The target was UPF0587 protein YCR090C from Saccharomyces cerevisiae.

Target sequence: MPLFLVLKATLSENVTKVSIENTNESRAEFAFDLQCTSCRELHDSKVIINTFEEYAMPASKGTASFLMKCKFCSKELSVNLCAFEDEYLTDQSDDKWAKIKDVRKKHGLSKVKEDSFIPLSLDCRGCELIKFYPDTITFEVSLSSGKVMSCQLEDNEWYDYDDNLGEEVTMTDFSSSIIKGK

Starting binder: LEQELRARAQVIRDGMKAKYAELQELNRQLSGYSPGIRQAIMEIAHEEFRRAFRPMIKEKRALEAMAEAEHERRNQ

This is the structural model for those sequences.
């Protein structure tokens, strides 16, 4: 059953686009709390997963983004992360939103509003990812001036200034959820 | 009251512009350093700038909200 990471924040009006910096040279490291579904134990440290590393799975042909044995019951656990949406566009009249909504509908995500961004699909085997921590993520924030800024959240907030516009730039009230799709 | 609130917000906006100009001046002062050292210094300075900016933005936005509420009250 596929899961999806849904991000939401309040953006200042000068923001036109938000994406996650995620290249092989500058990898996004996604941090989560993980729970084993066999023994129900919540692991006491965050798991850190990127979309570039691949680990061969025992007894199968596939790979996983993250692989471990449960520390409590020894059951094998795996997670695959796949990029889903490339960017968040703040102009909801943009023609790309029709395509985004169509893709969301096909994956059972029609309940997700246009104020939210879905960067990842998650395939968890033997475990659940139950909380996301954004502290290690670098967002790229594009502004109406044409400027692009790097944003790292602290306490779900980020503040900067665009001297071309003479305005502050903000990302506030950041929140995330992990929801079921199809 | 509305005018006074907006004037206080403007003082903060002017202060924000001035504080950002200080950051840009630091970058110019570092033009003689190696690119790696300059970048490391500017990353630290920019982070300090963002932390100082946070309470300024919060106060400015509170003043703007109060001014807008006063404007609406007067125009009922």
């Amino acid at each position: 059953m596929p899961l999806f990471l849904v991000l939401k924040a309040t953006l200042s009006e000068n923001v036109t686009k938000v994406s996650i910096e995620n290249t092989n040279e500058s990898r996004a490291e996604f941090a989560f709390d993980l729970q084993c579904t066999s023994c129900r134990e919540l692991h006491d440290s965050k798991v850190i997963i990127n979309t570039f590393e691949e680990y061969a799975m025992p007894a199968s042909k596939g790979t996983a983004s993250f692989l471990m044995k449960c520390k409590f019951c020894s059951k094998e656990l795996s997670v695959n992360l796949c990029a889903f949406e490339d960017e968040y566009l703040t102009d909801q009249s943009d023609d790309k939103w029709a395509k985004i909504k169509d893709v969301r509908k096909k994956h059972g995500l029609s309940k997700v509003k246009e104020d939210s961004f879905i960067p990842l699909s998650l395939d968890c085997r033997g475990c659940e990812l139950i909380k996301f921590y954004p502290d290690t993520i670098t967002f790229e924030v594009s502004l109406s001036s044409g400027k692009v800024m790097s944003c790292q959240l602290e306490d779900n907030e980020w503040y900067d200034y665009d001297d071309n516009l003479g305005e502050e730039v903000t990302m506030t009230d950041f929140s995330s959820s992990i929801i079921k799709g199809k | 009251l509305e005018q006074e609130l907006r004037a206080r917000a403007q003082v903060i906006r002017d202060g924000m512009k001035a504080k950002y100009a200080e950051l840009q001046e630091l970058n110019r002062q570092l033009s003689g350093y190696s690119p790696g050292i300059r970048q490391a210094i500017m990353e630290i300075a920019h982070e300090e700038f963002r932390r100082a900016f946070r309470p300024m933005i919060k106060e400015k936005r509170a003043l703007e909200a109060m001014a807008e509420a006063e404007h609406e009250r007067r125009n009922q």

However plausible, the structures and binding effects described here were computed, not measured.

The first design put glutamine in place of Arg50, on the binder's second helix. The predicted call was enhanced binding. Arginine had lain against the target's strand residues Trp158, Tyr159 and Asp160, forming a salt bridge with the aspartate. Glutamine kept only a hydrogen bond to Asp160, while the binder's Arg61 settled against the target's Glu168. A smaller, neutral polar group may have let the helix sit more comfortably. This design became the template, the running best on which further swaps were made.

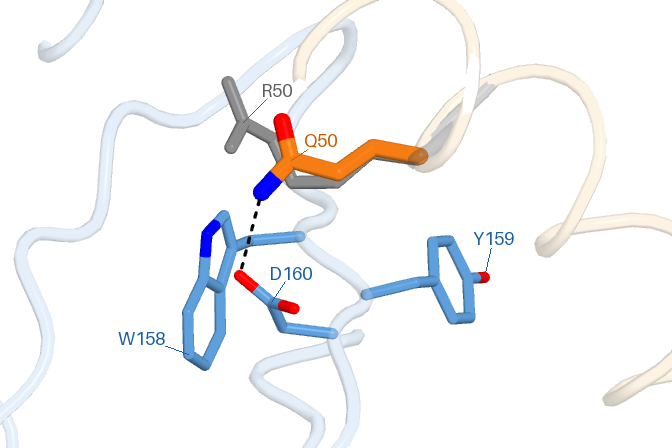
Glutamine (orange) in place of Arg50 (gray), with target residues Trp158, Tyr159 and Asp160 in blue. Each close-up shows one of several predicted models, with close polar atoms joined by dashes; the discussion ignores those that don't recur across predictions.

With tryptophan in place of Ile57, farther along that helix, the binder's predicted hold was weaker. Both side chains touched the target's Tyr159, Glu168 and Thr170, but the binder's Gln50 and Phe53 now lost contact with Asp160, and its Met16 left Tyr161. The bulky ring probably nudged its neighbors out of position. The template kept isoleucine.

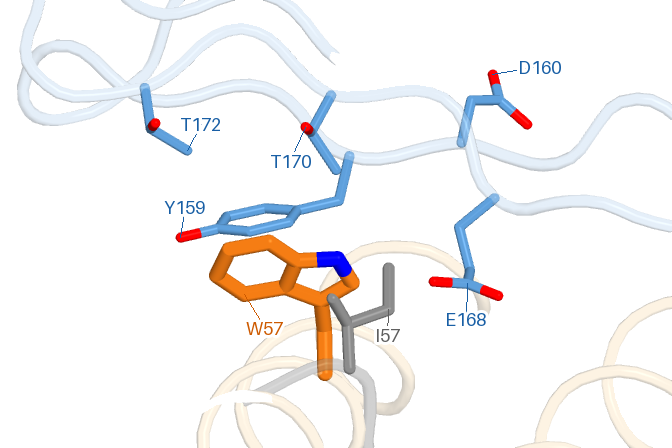
Tryptophan in place of Ile57, with target residues including Tyr159, Glu168 and Thr170.

Glycine in place of Ala21, valine in place of Ile37 and lysine in place of Arg51 came next, and were predicted to leave binding about level with the template. Positions 21 and 37 had no lasting contact with the target before or after. Lysine only grazed the target's Glu154, where arginine had made a salt bridge, suggesting that this bridge mattered little. None of the swaps was kept.

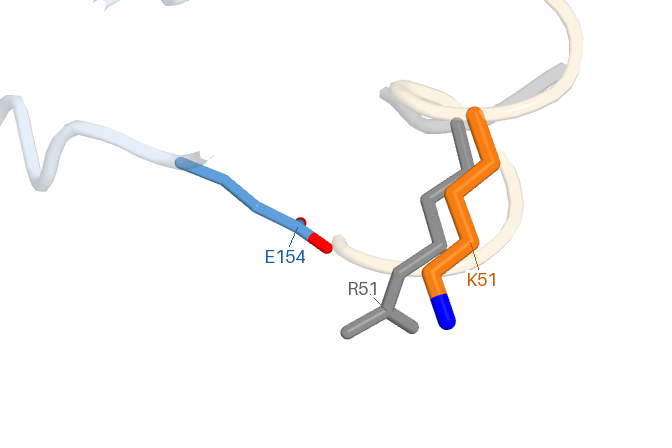
Lysine in place of Arg51, with the target's Glu154.

Asparagine in place of Tyr20, on the first helix, was predicted to reduce binding sharply. Tyrosine had rested against the target's Tyr161 and Asp163, whereas asparagine reached only Tyr161. Hydrogen bonds from the binder's Gln24 to Asp163 and its Gln50 to Asp160 also disappeared. A short polar side chain was probably poor cover for the target's aromatic ring, and the swap was dropped.

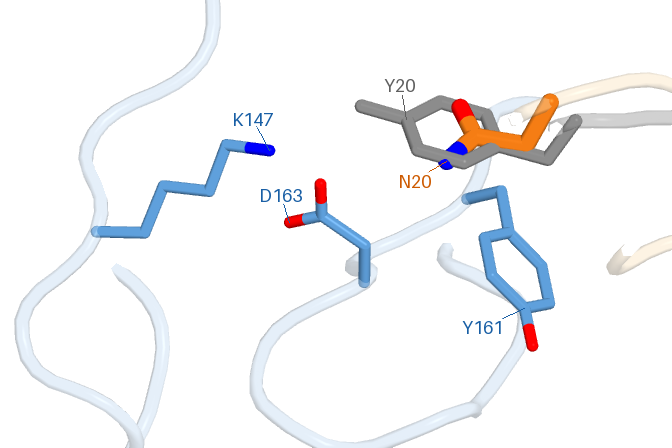
Asparagine in place of Tyr20, with the target's Lys147, Tyr161 and Asp163.

In the design with isoleucine in place of Lys58, on the second helix, the computed hold was slightly stronger. Lysine's salt bridge to the target's Glu157 vanished, and isoleucine found no regular partner. The binder's Arg54, however, still paired with Glu157 and gained a hydrogen bond to the target's Tyr159, so the lysine may have been redundant. This became the template.

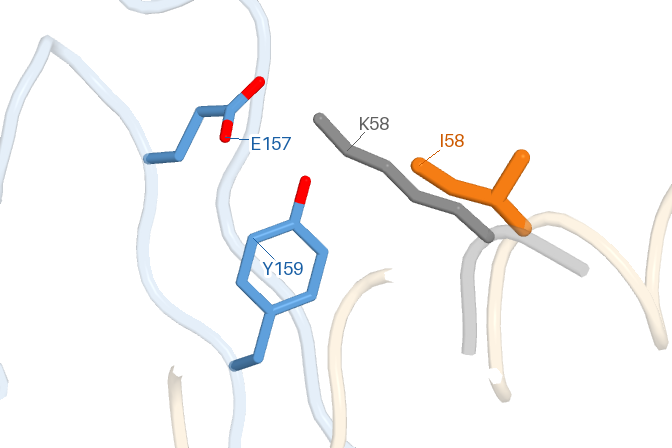
Isoleucine in place of Lys58, with the target's Glu157 and Tyr159.

Asparagine in place of both Met16 and Gln50, with leucine in place of Arg54, was flagged by the prediction as far looser than the template. Met16 had leaned on the target's Tyr161 and Glu168, Gln50 had hydrogen-bonded to the backbone of its Tyr159, and Arg54 had engaged its Glu157 and Tyr159. The altered binder could not be placed reliably, and no single swap could be blamed. All were discarded.

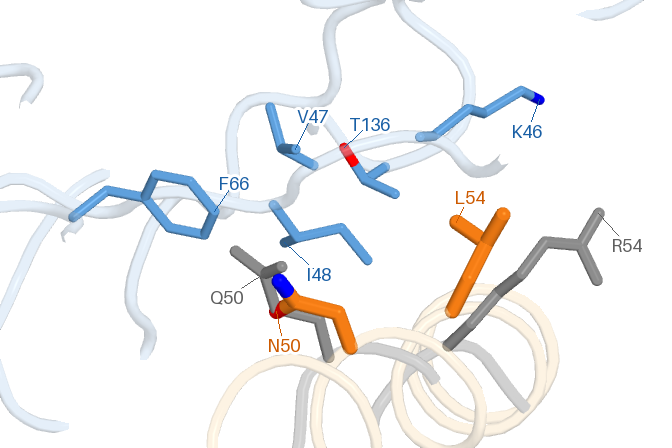
Leucine in place of Arg54 and asparagine in place of Gln50, with the old binder overlaid on the new pose and the target's Lys46, Val47, Ile48, Phe66 and Thr136 drawn.

Another design combined alanine in place of Lys17 with valine in place of Ile57. The prediction was for enhanced binding. Position 17 only brushed the target's Tyr161 either way, and valine stayed against its Tyr159 and Glu168 while letting go of Thr170. The binder's His46 and Phe49 gained packing against Asp160, and its Phe53 against Tyr159, although its Gln50 and Arg54 lost their hydrogen bonds to that tyrosine. Smaller side chains may have allowed a closer fit, but neither swap was tested alone. Both entered the template.

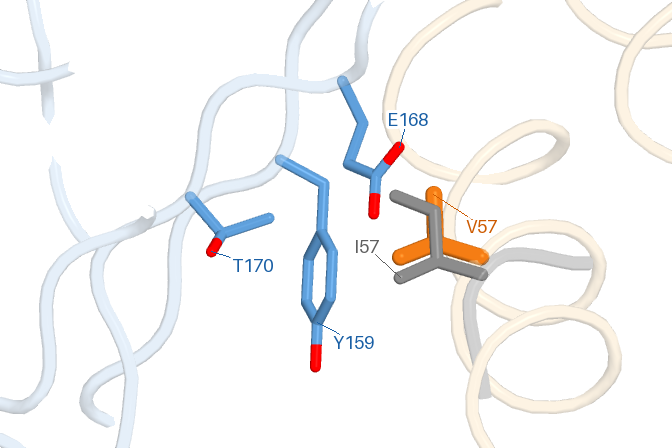
Valine in place of Ile57, with the target's Tyr159, Glu168 and Thr170.

With histidine in place of Phe53, the modelled hold was much weaker. Phenylalanine had sat in the middle of the interface, against the target's Tyr159, Asp160, Tyr161 and Glu168. No dependable arrangement emerged with histidine, whose more polar ring was perhaps costly to bury there. The template stood.

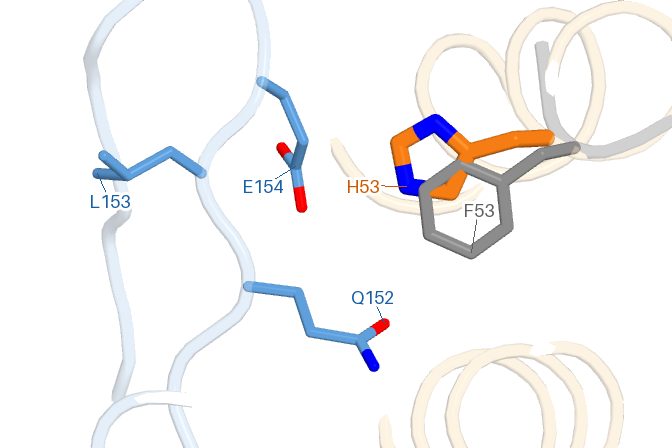
Histidine in place of Phe53, with the old binder overlaid on the new pose and the target's Gln152, Leu153 and Glu154 drawn.

Serine in place of Gly15, methionine in place of Tyr20 and leucine in place of Phe53 were together predicted to bind slightly more tightly than the template. Position 15 formed no steady contact either way. On the target, methionine kept Tyr161 but gave up Asp163, and leucine covered just Tyr159 and Asp160. The binder's Phe49 shifted from Asp160 to Tyr161, and its Gln50 took over from His46 in packing against Asp160. Nonaromatic hydrophobic side chains therefore seemed workable at 20 and 53, though the gain belonged to the set. All three were carried forward.

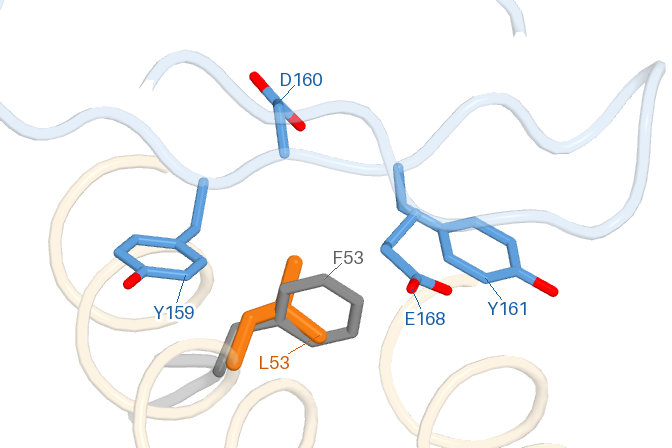
Leucine in place of Phe53, with the target's Tyr159, Asp160, Tyr161 and Glu168.

Next came glycine in place of Met16 and phenylalanine in place of Leu53. The predicted call was greatly reduced binding. Met16 had touched the target's Tyr161, and Leu53 its Tyr159 and Asp160, but the new complex was too uncertain to read. Since earlier templates had accommodated Phe53, suspicion fell on glycine, which removes a side chain and tends to loosen helices, though its effect was not isolated. Neither swap was kept.

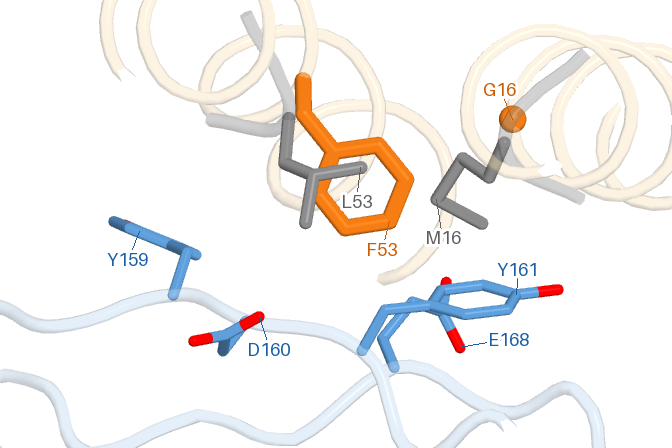
Phenylalanine in place of Leu53 and glycine in place of Met16, with the target's Tyr159, Asp160, Tyr161 and Glu168.

In the design with arginine in place of Leu53, the expected hold was far weaker. Leucine's fit against the target's Tyr159 and Asp160 gave way to no trustworthy placement at all. Despite the acidic residues nearby, this spot appeared to need a nonpolar side chain, as histidine had also suggested. Leucine stayed.

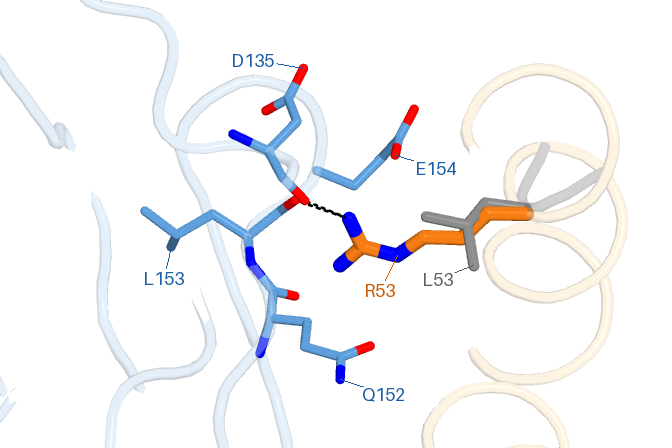
Arginine in place of Leu53, with the old binder overlaid on the new pose and the target's Asp135, Gln152, Leu153 and Glu154 drawn.

Histidine in place of Gln24, on the first helix, was computed to be much looser than the template. Glutamine had hydrogen-bonded to the target's Asp163, while the histidine design had no convincing position on the target. A rigid ring may have been unable to match the flexible amide's reach. The swap was set aside.

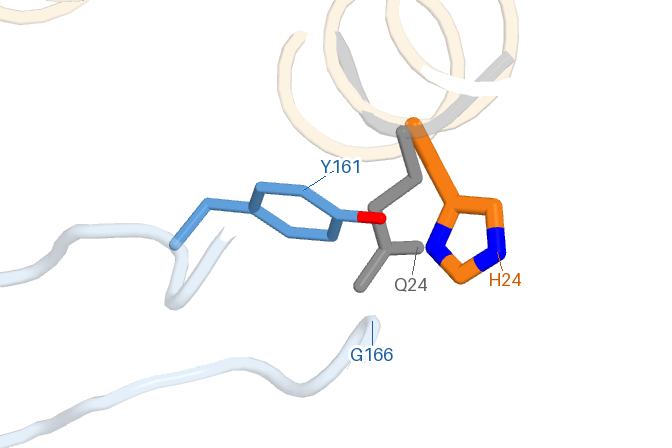
Histidine in place of Gln24, with the old binder overlaid on the new pose and the target's Tyr161 and Gly166 drawn.

Pairing asparagine in place of Gln24 with phenylalanine in place of Leu53 brought a prediction of steeply reduced binding. Asparagine preserved the hydrogen bond to the target's Asp163, and phenylalanine added its Tyr161 and Glu168 to leucine's partners. The binder's Gln50 stopped packing against Asp160 as its His46 and Phe49 moved in, and its Arg51 lost the salt bridge to Glu154. These mixed changes did not explain so large a drop. The template was unchanged.

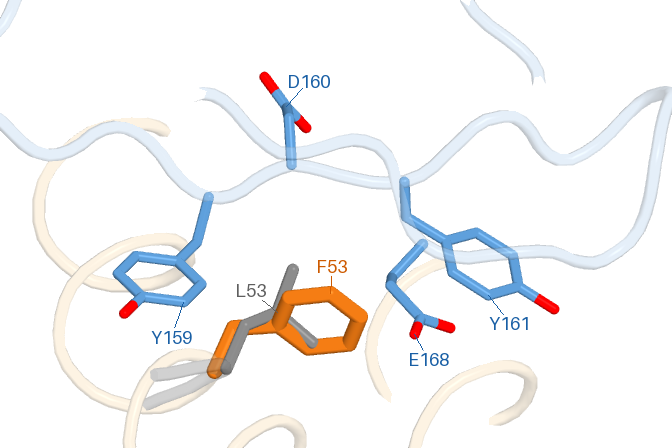
Phenylalanine in place of Leu53, with the target's Tyr159, Asp160, Tyr161 and Glu168.

With phenylalanine in place of Gln50 and tyrosine in place of Arg54, the predicted hold was much weaker. The old side chains had supplied a hydrogen bond to the target's Asp160 and a salt bridge to its Glu157, and the new binder could not be positioned with confidence. Large aromatic rings probably suited this acidic stretch poorly, though their separate effects were unknown. Both were dropped.

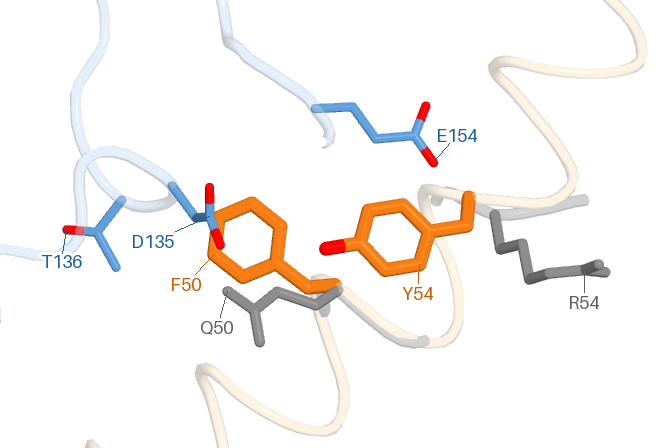
Phenylalanine in place of Gln50 and tyrosine in place of Arg54, with the old binder overlaid on the new pose and the target's Asp135, Thr136 and Glu154 drawn.

Isoleucine in place of Gln50 was flagged as looser than the template in the prediction. It lay against the target's Tyr159 and Asp160 but could not offer glutamine's hydrogen bond. The binder's Met16 also lost Tyr161, its Arg51 lost Glu154, and its Leu53 slid from Tyr159 to Tyr161. Packing alone seemed a poor substitute for a polar partner to the aspartate, and glutamine remained.

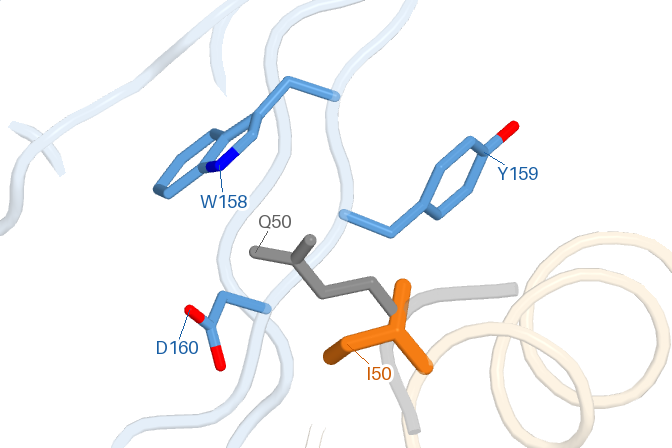
Isoleucine in place of Gln50, with the target's Trp158, Tyr159 and Asp160.

The best design overall carried Ser15, Ala17, Met20, Gln50, Leu53, Val57 and Ile58. It had a confidently modelled interface and was predicted to bind far better than the starting binder.

Final binder: LEQELRARAQVIRDSMAAKMAELQELNRQLSGYSPGIRQAIMEIAHEEFQRALRPMVIEKRALEAMAEAEHERRNQ

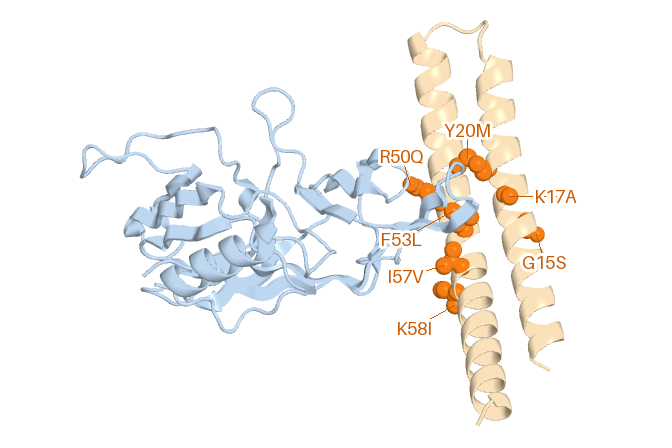
The final complex, with the target in pale blue, the binder in pale orange and side chains that differ from the start as orange spheres.

The predictions favored a binder that covered the target's Tyr159 and Tyr161 with hydrophobic side chains: Met16, Met20 and Phe49 against Tyr161, and Leu53 and a compact Val57 against Tyr159. Around that core, they favored polar partners for the target's acidic residues. The binder's Gln24 hydrogen-bonded to Asp163 and its His46 and Gln50 to Asp160, while its Arg54 paired with Glu157 and its Lys60 and Arg61 with Glu168. Salt bridges from binder positions 51 and 58 looked dispensable.

On the binder, the predictions disfavored histidine or arginine at 53, tryptophan's bulk at 57, a short polar residue at 20, histidine at 24, and arginine or isoleucine instead of glutamine at 50. Designs that replaced Met16 or Arg54 also fared badly, though always alongside other swaps, so keeping both was the cautious reading.